Interviewer: A loop glutamate on anthranilate synthase sits where both chains of this antibody Fv can reach it.

The target sequence is: MVEVLVIDNIDSFVYNLVQYIGELGAKPKVKINDISIEKIKTLNPEKIVISPGPGRPENAGNIIKIIQEFGPKIPILGVCLGHQGIAVAFDGTVGLSKNLMHGKVSVIKHDGKGIFKGIKNPFEGTRYHSLVVEEETLPDCFEVSARAIDEFEEIMAMRHKDFPIKGVQFHPESILTEEGKKIIKNFLDGE

The starting design is: VH: QVQLVQSGAEVKKPGASVKVSCKASGYDSDVMLINWMRQAPGQGLEWMGWIVDNPDRTKYADKFQGRVTFTLDTSISTAYMELSRLRSDDTAVYYCARRGESITVIAYWGQGTLVTVSS VL: DVVMTQSPLSLPVTLGQPASISCRSSQSLNDIFGSRNLHWYLQKPGQSPQLLIYKISNRASGVPDRFSGSGSGTDFTLKISRVEAEDVGVYYCMQGLQSRKTFGQGTKLEIK

Co-folded model of the target and the binder:
Amino acid sequence: MVEVLVIDNIDSFVYNLVQYIGELGAKPKVKINDISIEKIKTLNPEKIVISPGPGRPENAGNIIKIIQEFGPKIPILGVCLGHQGIAVAFDGTVGLSKNLMHGKVSVIKHDGKGIFKGIKNPFEGTRYHSLVVEEETLPDCFEVSARAIDEFEEIMAMRHKDFPIKGVQFHPESILTEEGKKIIKNFLDGE
Amino acid sequence: QVQLVQSGAEVKKPGASVKVSCKASGYDSDVMLINWMRQAPGQGLEWMGWIVDNPDRTKYADKFQGRVTFTLDTSISTAYMELSRLRSDDTAVYYCARRGESITVIAYWGQGTLVTVSS
Amino acid sequence: DVVMTQSPLSLPVTLGQPASISCRSSQSLNDIFGSRNLHWYLQKPGQSPQLLIYKISNRASGVPDRFSGSGSGTDFTLKISRVEAEDVGVYYCMQGLQSRKTFGQGTKLEIK
């Protein structure tokens, strides 16, 4: 049973993620984002999932340090704020989304690789964010794996070229996200 | 309307430094990202790098690494480019530029600042 | 670094005739979504560069429909269906792949 550390960024519905992880046969353990590096080493998780949350990723407890310390070694999936934290951890910048879509779905196109293996293309995904990764600052070590289909084409997912680090801007834990549970399954399966 | 207004022309001797300012107005973005380019007389455009606030970060083209410094003063919406240890082949028009609000590519350019380096 | 190569470098054109400018990159500018990372700028005499075409084929605001862009991969083209006197200047392609930008050498368009 895969042990998954879920870093909770004080998200009101983080347990939707936890529920999917458990239903998919993994063993989730939830810790608030102020957990220390040493405590994480003691827990020795096989995978890390970083939840959505309010505000800017730079102010979300220890998530930047956690990504920098463990990302080269342990698979990480960042969701919404967690995705933004991954970009910032590698010197990217976040700014206001050009399309403020609170509680709406977007049509998202993806590359069919990794966590998107076997996923409908395009698919509808839920967005709850006011911030997005500024594409001009996207670190060279990342490649874009999904975008919104609209005039702005904002980044909806990315993966590190070398390390097992992936981020999604949309919410795979939402019931309105088509095949969201399967995307999480792909991450847990090592995709 | 977004505008980028640069400081005036400068004449410098080899070995000196120059600091060019770029004041942005008409901005409605919470992120200030400014690109810098230059164009030597009769030559093409050359990208020098960018600076962004929130947090402050810079990217320099390899050719300029160690000689150029970008800074921002967000309280007056002004970017600065400082180039040190000037050589005669640094004679160029220097431009600041930024992306549009709806267009995710560089769309607005300053008027240019001629820097002449001569002994 | 991605090297951008333009041809021709000098383009004398008779007023009212078509013009075509080629831009080639040293590596593919396609991303996996068909996103377009190639843009065109016009620098009129004595002026700053201005955005003409972005993401291969999209005209910037105020750009006449006689301008069109096309291409993919490593090969891109800017076309002017009927050259007017106001089109005189130097045309640059630029790639914006990731955070680093590079320009072509420029194509000087002149009226014969």
């Amino acid at each position: 049973m895969v042990e998954v550390l879920v870093i909770d960024n004080i998200d009101s519905f983080v347990y939707n993620l936890v529920q999917y992880i458990g239903e998919l046969g993994a063993k989730p353990k939830v810790k608030i984002n102020d957990i220390s590096i040493e405590k994480i080493k003691t827990l020795n998780p096989e995978k890390i999932v970083i939840s959505p949350g309010p505000g800017r990723p730079e102010n979300a407890g220890n998530i930047i340090k956690i990504i920098q310390e463990f990302g080269p070694k342990i698979p990480i999936l960042g969701v919404c704020l967690g995705h933004q934290g991954i970009a910032v951890a590698f010197d990217g910048t976040v700014g206001l989304s050009k399309n403020l879509m609170h509680g709406k779905v977007s049509v998202i196109k993806h590359d069919g690789k990794g966590i998107f293996k076997g996923i409908k293309n395009p698919f509808e995904g839920t967005r709850y964010h006011s911030l997005v990764v500024e594409e001009e600052t996207l670190p060279d070590c990342f490649e874009v794996s999904a975008r919104a289909i609209d005039e702005f084409e904002e980044i909806m997912a990315m993966r590190h070229k070398d390390f097992p680090i992936k981020g999604v801007q949309f919410h795979p834990e939402s019931i309105l996200t088509e095949e969201g549970k399967k995307i999480i399954k792909n991450f847990l399966d090592g995709e | 309307q977004v505008q980028l207004v640069q400081s005036g022309a400068e004449v410098k001797k080899p070995g000196a430094s120059v600091k060019v300012s770029c004041k942005a107005s008409g901005y409605d973005s919470d992120v200030m990202l400014i690109n810098w380019m230059r164009q030597a007389p009769g030559q093409g455009l050359e990208w020098m790098g960018w600076i962004v606030d929130n947090p402050d970060r810079t990217k320099y083209a390899d050719k300029f690494q160690g000689r150029v410094t970008f800074t921002l003063d967000t309280s007056i919406s002004t970017a600065y480019m400082e180039l040190s240890r000037l050589r005669s082949d640094d004679t160029a028009v220097y431009y600041c530029a930024r992306r549009g609000e709806s267009i995710t590519v560089i769309a607005y350019w300053g008027q240019g600042t001629l820097v002449t380096v001569s002994s | 670094d991605v090297v951008m190569t333009q041809s021709p470098l000098s383009l004398p054109v008779t007023l009212g005739q078509p013009a075509s400018i080629s831009c080639r990159s040293s590596q593919s500018l396609n991303d996996i979504f068909g996103s377009r990372n190639l843009h065109w700028y016009l620098q009129k005499p004595g002026q700053s560069p201005q955005l003409l075409i972005y993401k291969i084929s999209n005209r910037a605001s105020g750009v006449p429909d006689r301008f069109s862009g096309s291409g993919s991969g490593t090969d891109f083209t800017l076309k002017i269906s009927r050259v007017e006197a106001e089109d005189v200047g130097v045309y640059y392609c630029m790639q914006g792949l990731q955070s680093r930008k590079t320009f072509g050498q420029g194509t000087k368009l002149e009226i014969k």

How should I read the rounds?

Designer: Structures and outcomes alike are computed, not measured, and may be mistaken. Antibody residues are marked HC or LC for heavy or light chain, and unmarked ones, like that glutamate, Glu136, are the target's. Numbering is sequential along each chain. Every round builds on the current lead, initially the starting design.

Interviewer: Would glycine in place of HC Ser102 make it bind any differently?

Designer: Yes, more weakly, by prediction. Either residue only grazes Phe152 from CDR-H3, so the contacts don't explain the loss. Glycine may loosen the loop.

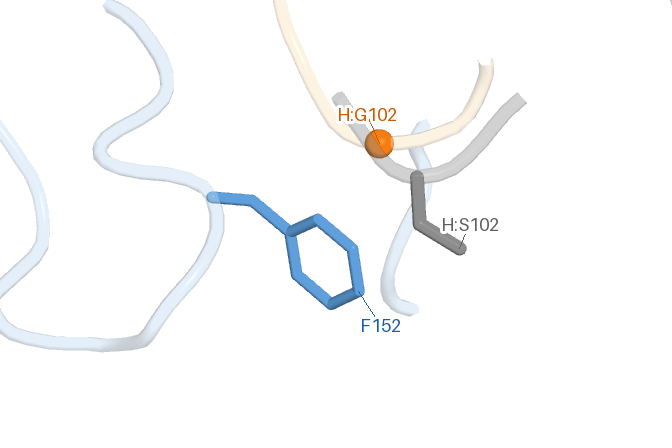
Glycine in place of HC Ser102 near Phe152, with the old side chain gray, the new orange and the target blue. Dashes in these pictures mark polar contacts in a single prediction; the description keeps to bonds found in a majority of the models.

Interviewer: What does lysine in place of HC Asp30 do to the complex?

Designer: It is predicted to weaken it greatly. This CDR-H1 aspartate rests against Leu96 and hydrogen-bonds to its backbone. The variant has no reliable pose, but a longer, positive side chain probably cannot accept that bond or fit the same space.

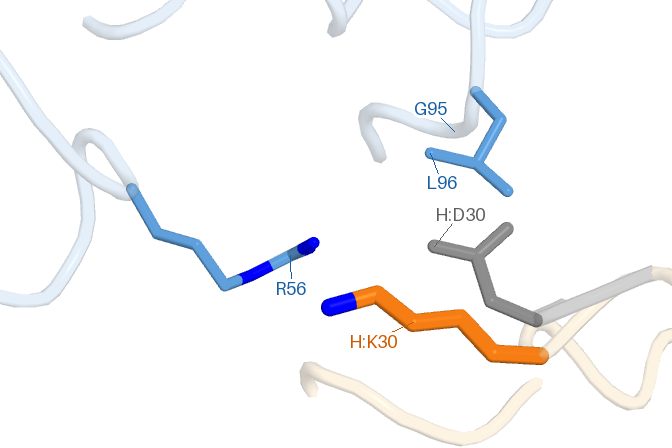
Lysine in place of HC Asp30, with Arg56, Gly95 and Leu96.

Interviewer: Take phenylalanine in place of HC Asp30, aspartate in place of HC Asn35, valine in place of HC Thr104 and methionine in place of LC Phe33. Is that a predicted improvement?

Designer: No, a large step backward, with no trustworthy structure. In the lead, HC Asp30 meets Leu96, HC Asn35 hydrogen-bonds to Glu136, and HC Thr104 skims Phe152. LC Phe33 lies against Lys109, His110 and the Val144 to Arg147 strand. Aspartate could repel Glu136 and methionine could cover the strand poorly, but no single change can be blamed.

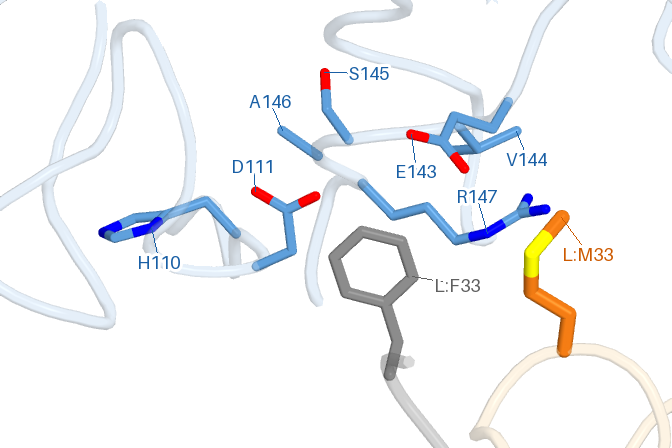
Methionine in place of LC Phe33, laid onto the earlier design's pose beside His110, Asp111 and Glu143 to Arg147.

Interviewer: How would alanine in place of HC Arg99, with arginine in place of HC Ser102, alter the interaction?

Designer: It would weaken it sharply in the model, leaving the pose uncertain. HC Arg99 in CDR-H3 forms a salt bridge with Glu134, despite the positive Lys98 nearby. Alanine cannot, and an arginine at the position near Phe152 apparently doesn't compensate.

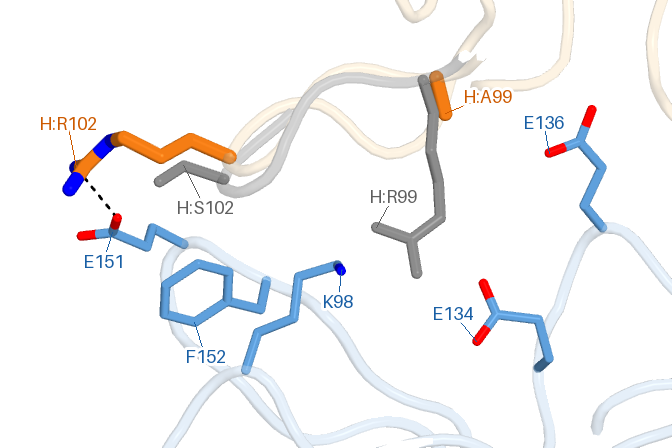
Alanine in place of HC Arg99 and arginine in place of HC Ser102, with Lys98, Glu134, Glu136, Glu151 and Phe152.

Interviewer: Tell me whether leucine in place of HC Arg99 gains or loses affinity.

Designer: It loses a great deal of predicted affinity. No dependable pose emerges, but this lone change suggests that pairing with Glu134 outweighs any repulsion from Lys98.

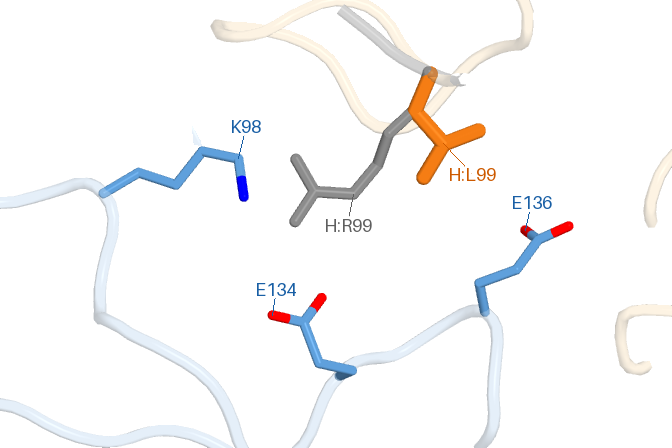
Leucine in place of HC Arg99, with Lys98, Glu134 and Glu136.

Interviewer: Would tyrosine in place of HC Leu33, plus glycine in place of HC Arg57, bind differently?

Designer: Yes, far more weakly as computed, and without a settled pose. HC Leu33 sits against Glu136, where tyrosine may be too bulky. HC Arg57 in CDR-H2 pairs with Asp91 and bonds to the Gly92 backbone, and glycine removes that side chain. Either could be responsible.

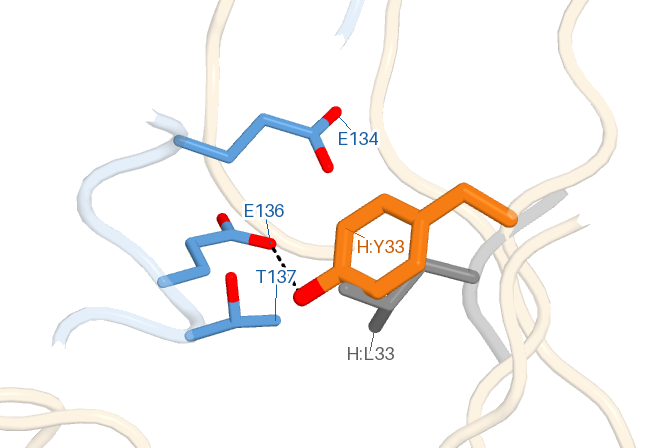
Tyrosine in place of HC Leu33, with Glu134, Glu136 and Thr137.

Interviewer: What happens to the complex with glutamine in place of HC Val31, glycine in place of HC Ser102, serine in place of LC Ile32 and glycine in place of LC Gln98?

Designer: The modelled complex strengthens, and this becomes the current lead. Where valine only brushes Val94 and Gly95, HC Gln31 hydrogen-bonds to Thr93 and the Val94 backbone and rests on Gly95. An amide plausibly suits that exposed backbone.

LC Ser32 keeps the contact with Asp111. LC Gly98 largely lets go of Asp140, while the neighbouring LC Ser99 backbone gains a bond to it. HC Gly102, unfavorable alone, still just grazes Phe152. All four carry forward, with the credit unresolved.

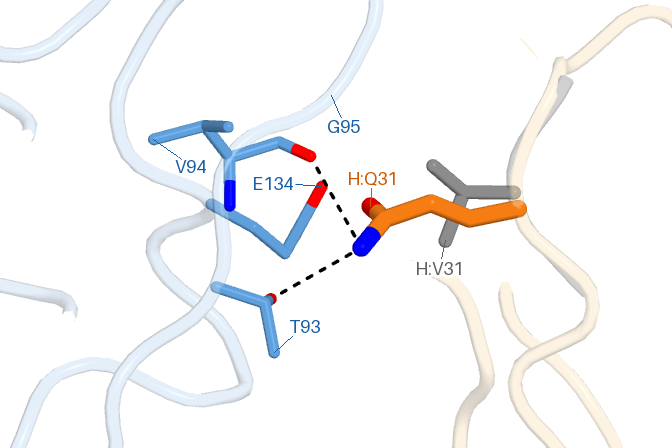
Glutamine in place of HC Val31, with Thr93, Val94, Gly95 and Glu134.

Interviewer: Is lysine in place of HC Asn35, with tryptophan in place of LC Phe33, expected to improve on that?

Designer: No, it is a major step backward. The lysine turns a hydrogen bond with Glu136 into a salt bridge, and the tryptophan keeps the ring's packing while bonding to the Val144 backbone. However, HC Leu33 and LC Lys101 lose their hold on Glu136, including an existing salt bridge. The new lysine may displace them, though the tryptophan isn't cleared.

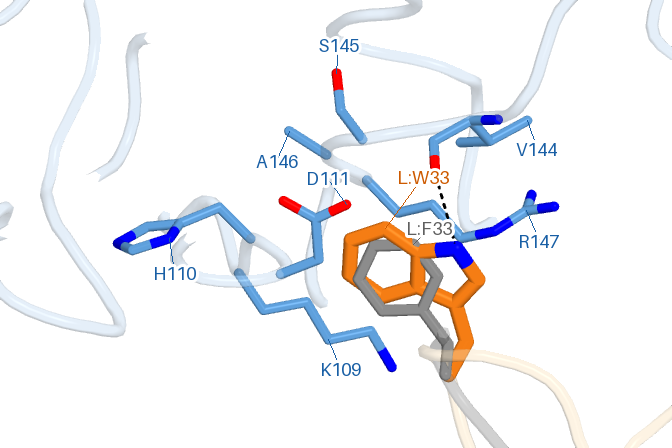
Tryptophan in place of LC Phe33, with Lys109 to Asp111 and Val144 to Arg147.

Interviewer: How would asparagine in place of HC Asp53 and proline in place of LC Ser35 affect the interaction?

Designer: They would strengthen it, by prediction, and both join the lead. Neither position steadily touches the target, before or after. Elsewhere, HC Leu33 gains contact with Thr137, HC Val52 with Thr93 and HC Pro55 with Val88, while HC Gln31 leaves Gly95. The effect may be indirect, through the shapes of CDR-H2 and CDR-L1.

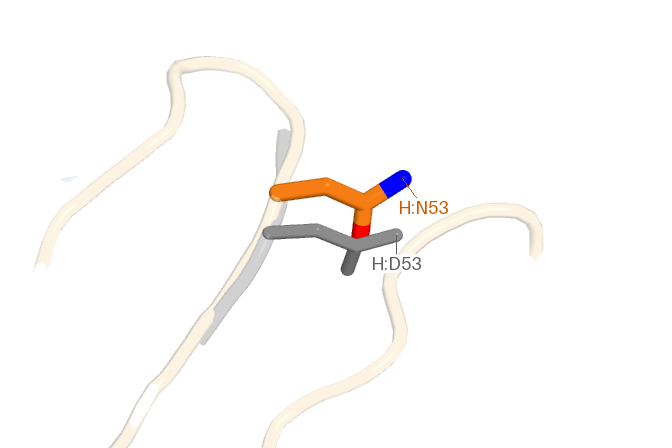
Asparagine in place of HC Asp53, with no target residue near enough to draw.

Interviewer: Does tyrosine in place of LC Asn37 gain or lose affinity?

Designer: It gains predicted affinity and is kept. Asparagine makes no lasting contact from this CDR-L1 position, whereas tyrosine hydrogen-bonds to Glu135 and Arg147. Its ring probably carries the hydroxyl across a gap that asparagine cannot span. HC Asn54 also gains a backbone bond with Val94, and LC Lys55 a salt bridge with Glu153.

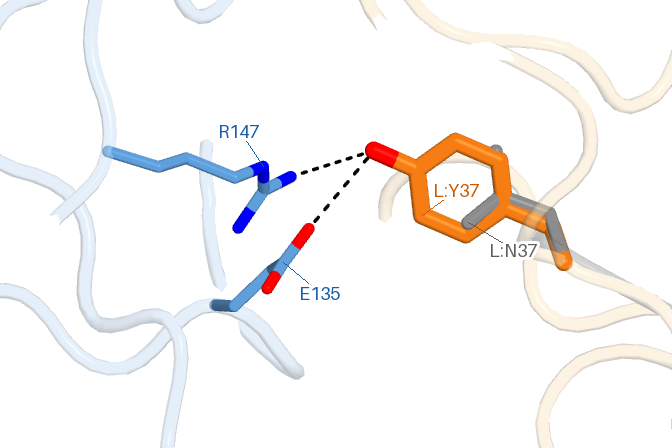
Tyrosine in place of LC Asn37, with Glu135 and Arg147.

Interviewer: Would aspartate in place of HC Glu101 bind any differently from the current lead?

Designer: No, essentially no differently in the model, so glutamate stays. The shorter CDR-H3 side chain loses a salt bridge with Lys98, which suggests that this pair contributes little.

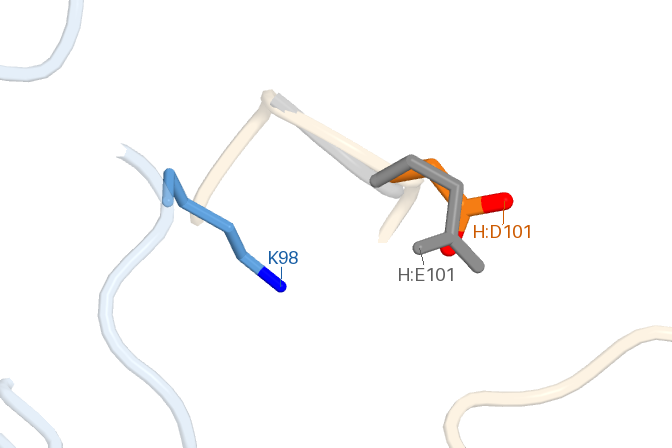
Aspartate in place of HC Glu101, with Lys98.

Interviewer: What does histidine in place of HC Arg99 do to the complex's strength?

Designer: It weakens it, as computed. Histidine gives up the Glu134 salt bridge and merely skims Glu136, while contacts with Leu96, Val94 and Glu153 lapse elsewhere. As with alanine and leucine, the likely shortfall is reach and positive charge.

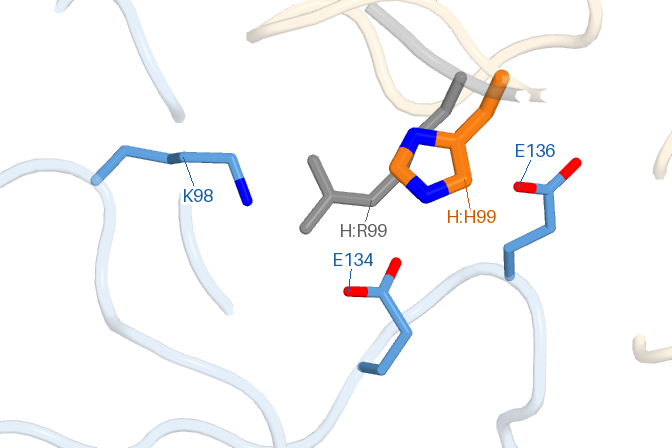
Histidine in place of HC Arg99, with Lys98, Glu134 and Glu136.

Interviewer: Is leucine in place of HC Ile106 predicted to be an improvement?

Designer: Yes, and it enters the lead. Isoleucine only brushes Glu136, and leucine has no steady contact, but nearby HC Ile103 now settles against Phe152 and Glu153. Moving the side chain's branch point may reposition CDR-H3.

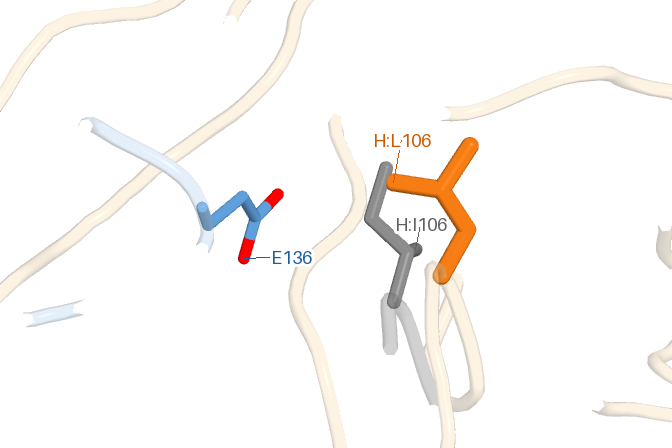
Leucine in place of HC Ile106, with Glu136.

Interviewer: How would tyrosine in place of LC Lys101 alter the interaction?

Designer: It would be expected to weaken it. Tyrosine still touches Glu136 from CDR-L3, but a neutral hydrogen bond replaces the salt bridge, so charge seems to matter here. LC Tyr37 also loses its bond to Arg147, and LC Ser99 its backbone bond to Asp140.

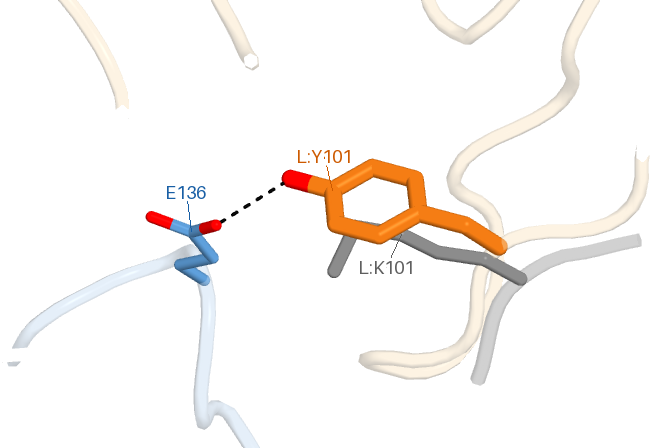
Tyrosine in place of LC Lys101, with Glu136.

Interviewer: Tell me whether affinity rises or falls with threonine in place of HC Trp50, serine in place of HC Asn54, arginine in place of HC Gly102 and histidine in place of LC Arg36.

Designer: Predicted affinity falls steeply. Threonine loses the tryptophan's contact with Thr137. Serine keeps a backbone bond to Arg56 but loses the one to Val94. Histidine hydrogen-bonds to Glu135 and Arg147, forfeiting arginine's salt bridges with Glu135 and Glu153. HC Arg102 gains a salt bridge with Glu151 and leans on Phe152, but HC Ile103 loses its packing. The losses presumably dominate, though their shares are unknown.

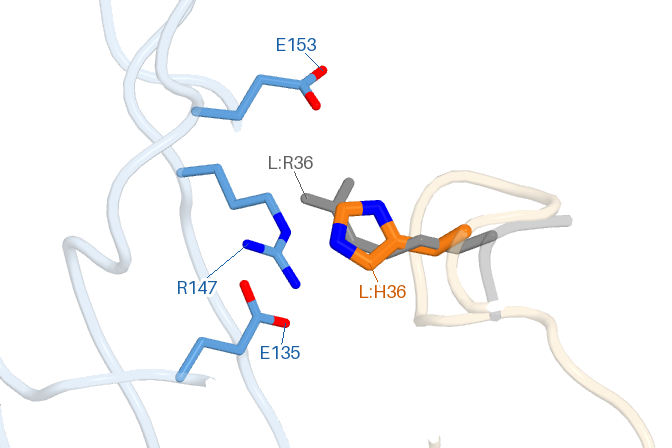
Histidine in place of LC Arg36, with Glu135, Arg147 and Glu153.

Interviewer: Which design comes out best?

Designer: The lead carrying HC Gln31, HC Asn53, HC Gly102, HC Leu106, LC Ser32, LC Pro35, LC Tyr37 and LC Gly98. It is predicted to bind far better than the start, with a confidently modelled interface.

Its sequence is: VH: QVQLVQSGAEVKKPGASVKVSCKASGYDSDQMLINWMRQAPGQGLEWMGWIVNNPDRTKYADKFQGRVTFTLDTSISTAYMELSRLRSDDTAVYYCARRGEGITVLAYWGQGTLVTVSS VL: DVVMTQSPLSLPVTLGQPASISCRSSQSLNDSFGPRYLHWYLQKPGQSPQLLIYKISNRASGVPDRFSGSGSGTDFTLKISRVEAEDVGVYYCMQGLGSRKTFGQGTKLEIK

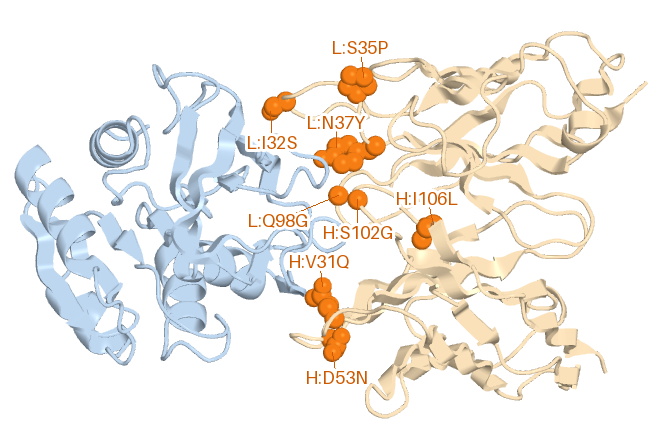
The whole final complex, target pale blue and binder pale orange, with side chains that differ from the start as orange spheres.

Interviewer: So what does this target want from a binder?

Designer: The predictions favor long, positive side chains facing its acidic loops: HC Arg99 at Glu134, LC Lys101 at Glu136 and, less certainly, LC Arg36 at Glu135 and Glu153. They favor tyrosine at LC 37 to reach Glu135 and Arg147, aspartate at HC 30 beside Leu96, and leucine at HC 106, apparently to support its loop.

Grouped changes give weaker support for amides at HC 31 and HC 35, and for keeping HC Leu33, HC Arg57 and the rings of HC Trp50 and LC Phe33.

They disfavor shorter, neutral residues at HC 99, lysine at HC 30, tyrosine at LC 101, and new salt bridges that come at the expense of established contacts, especially around Glu136.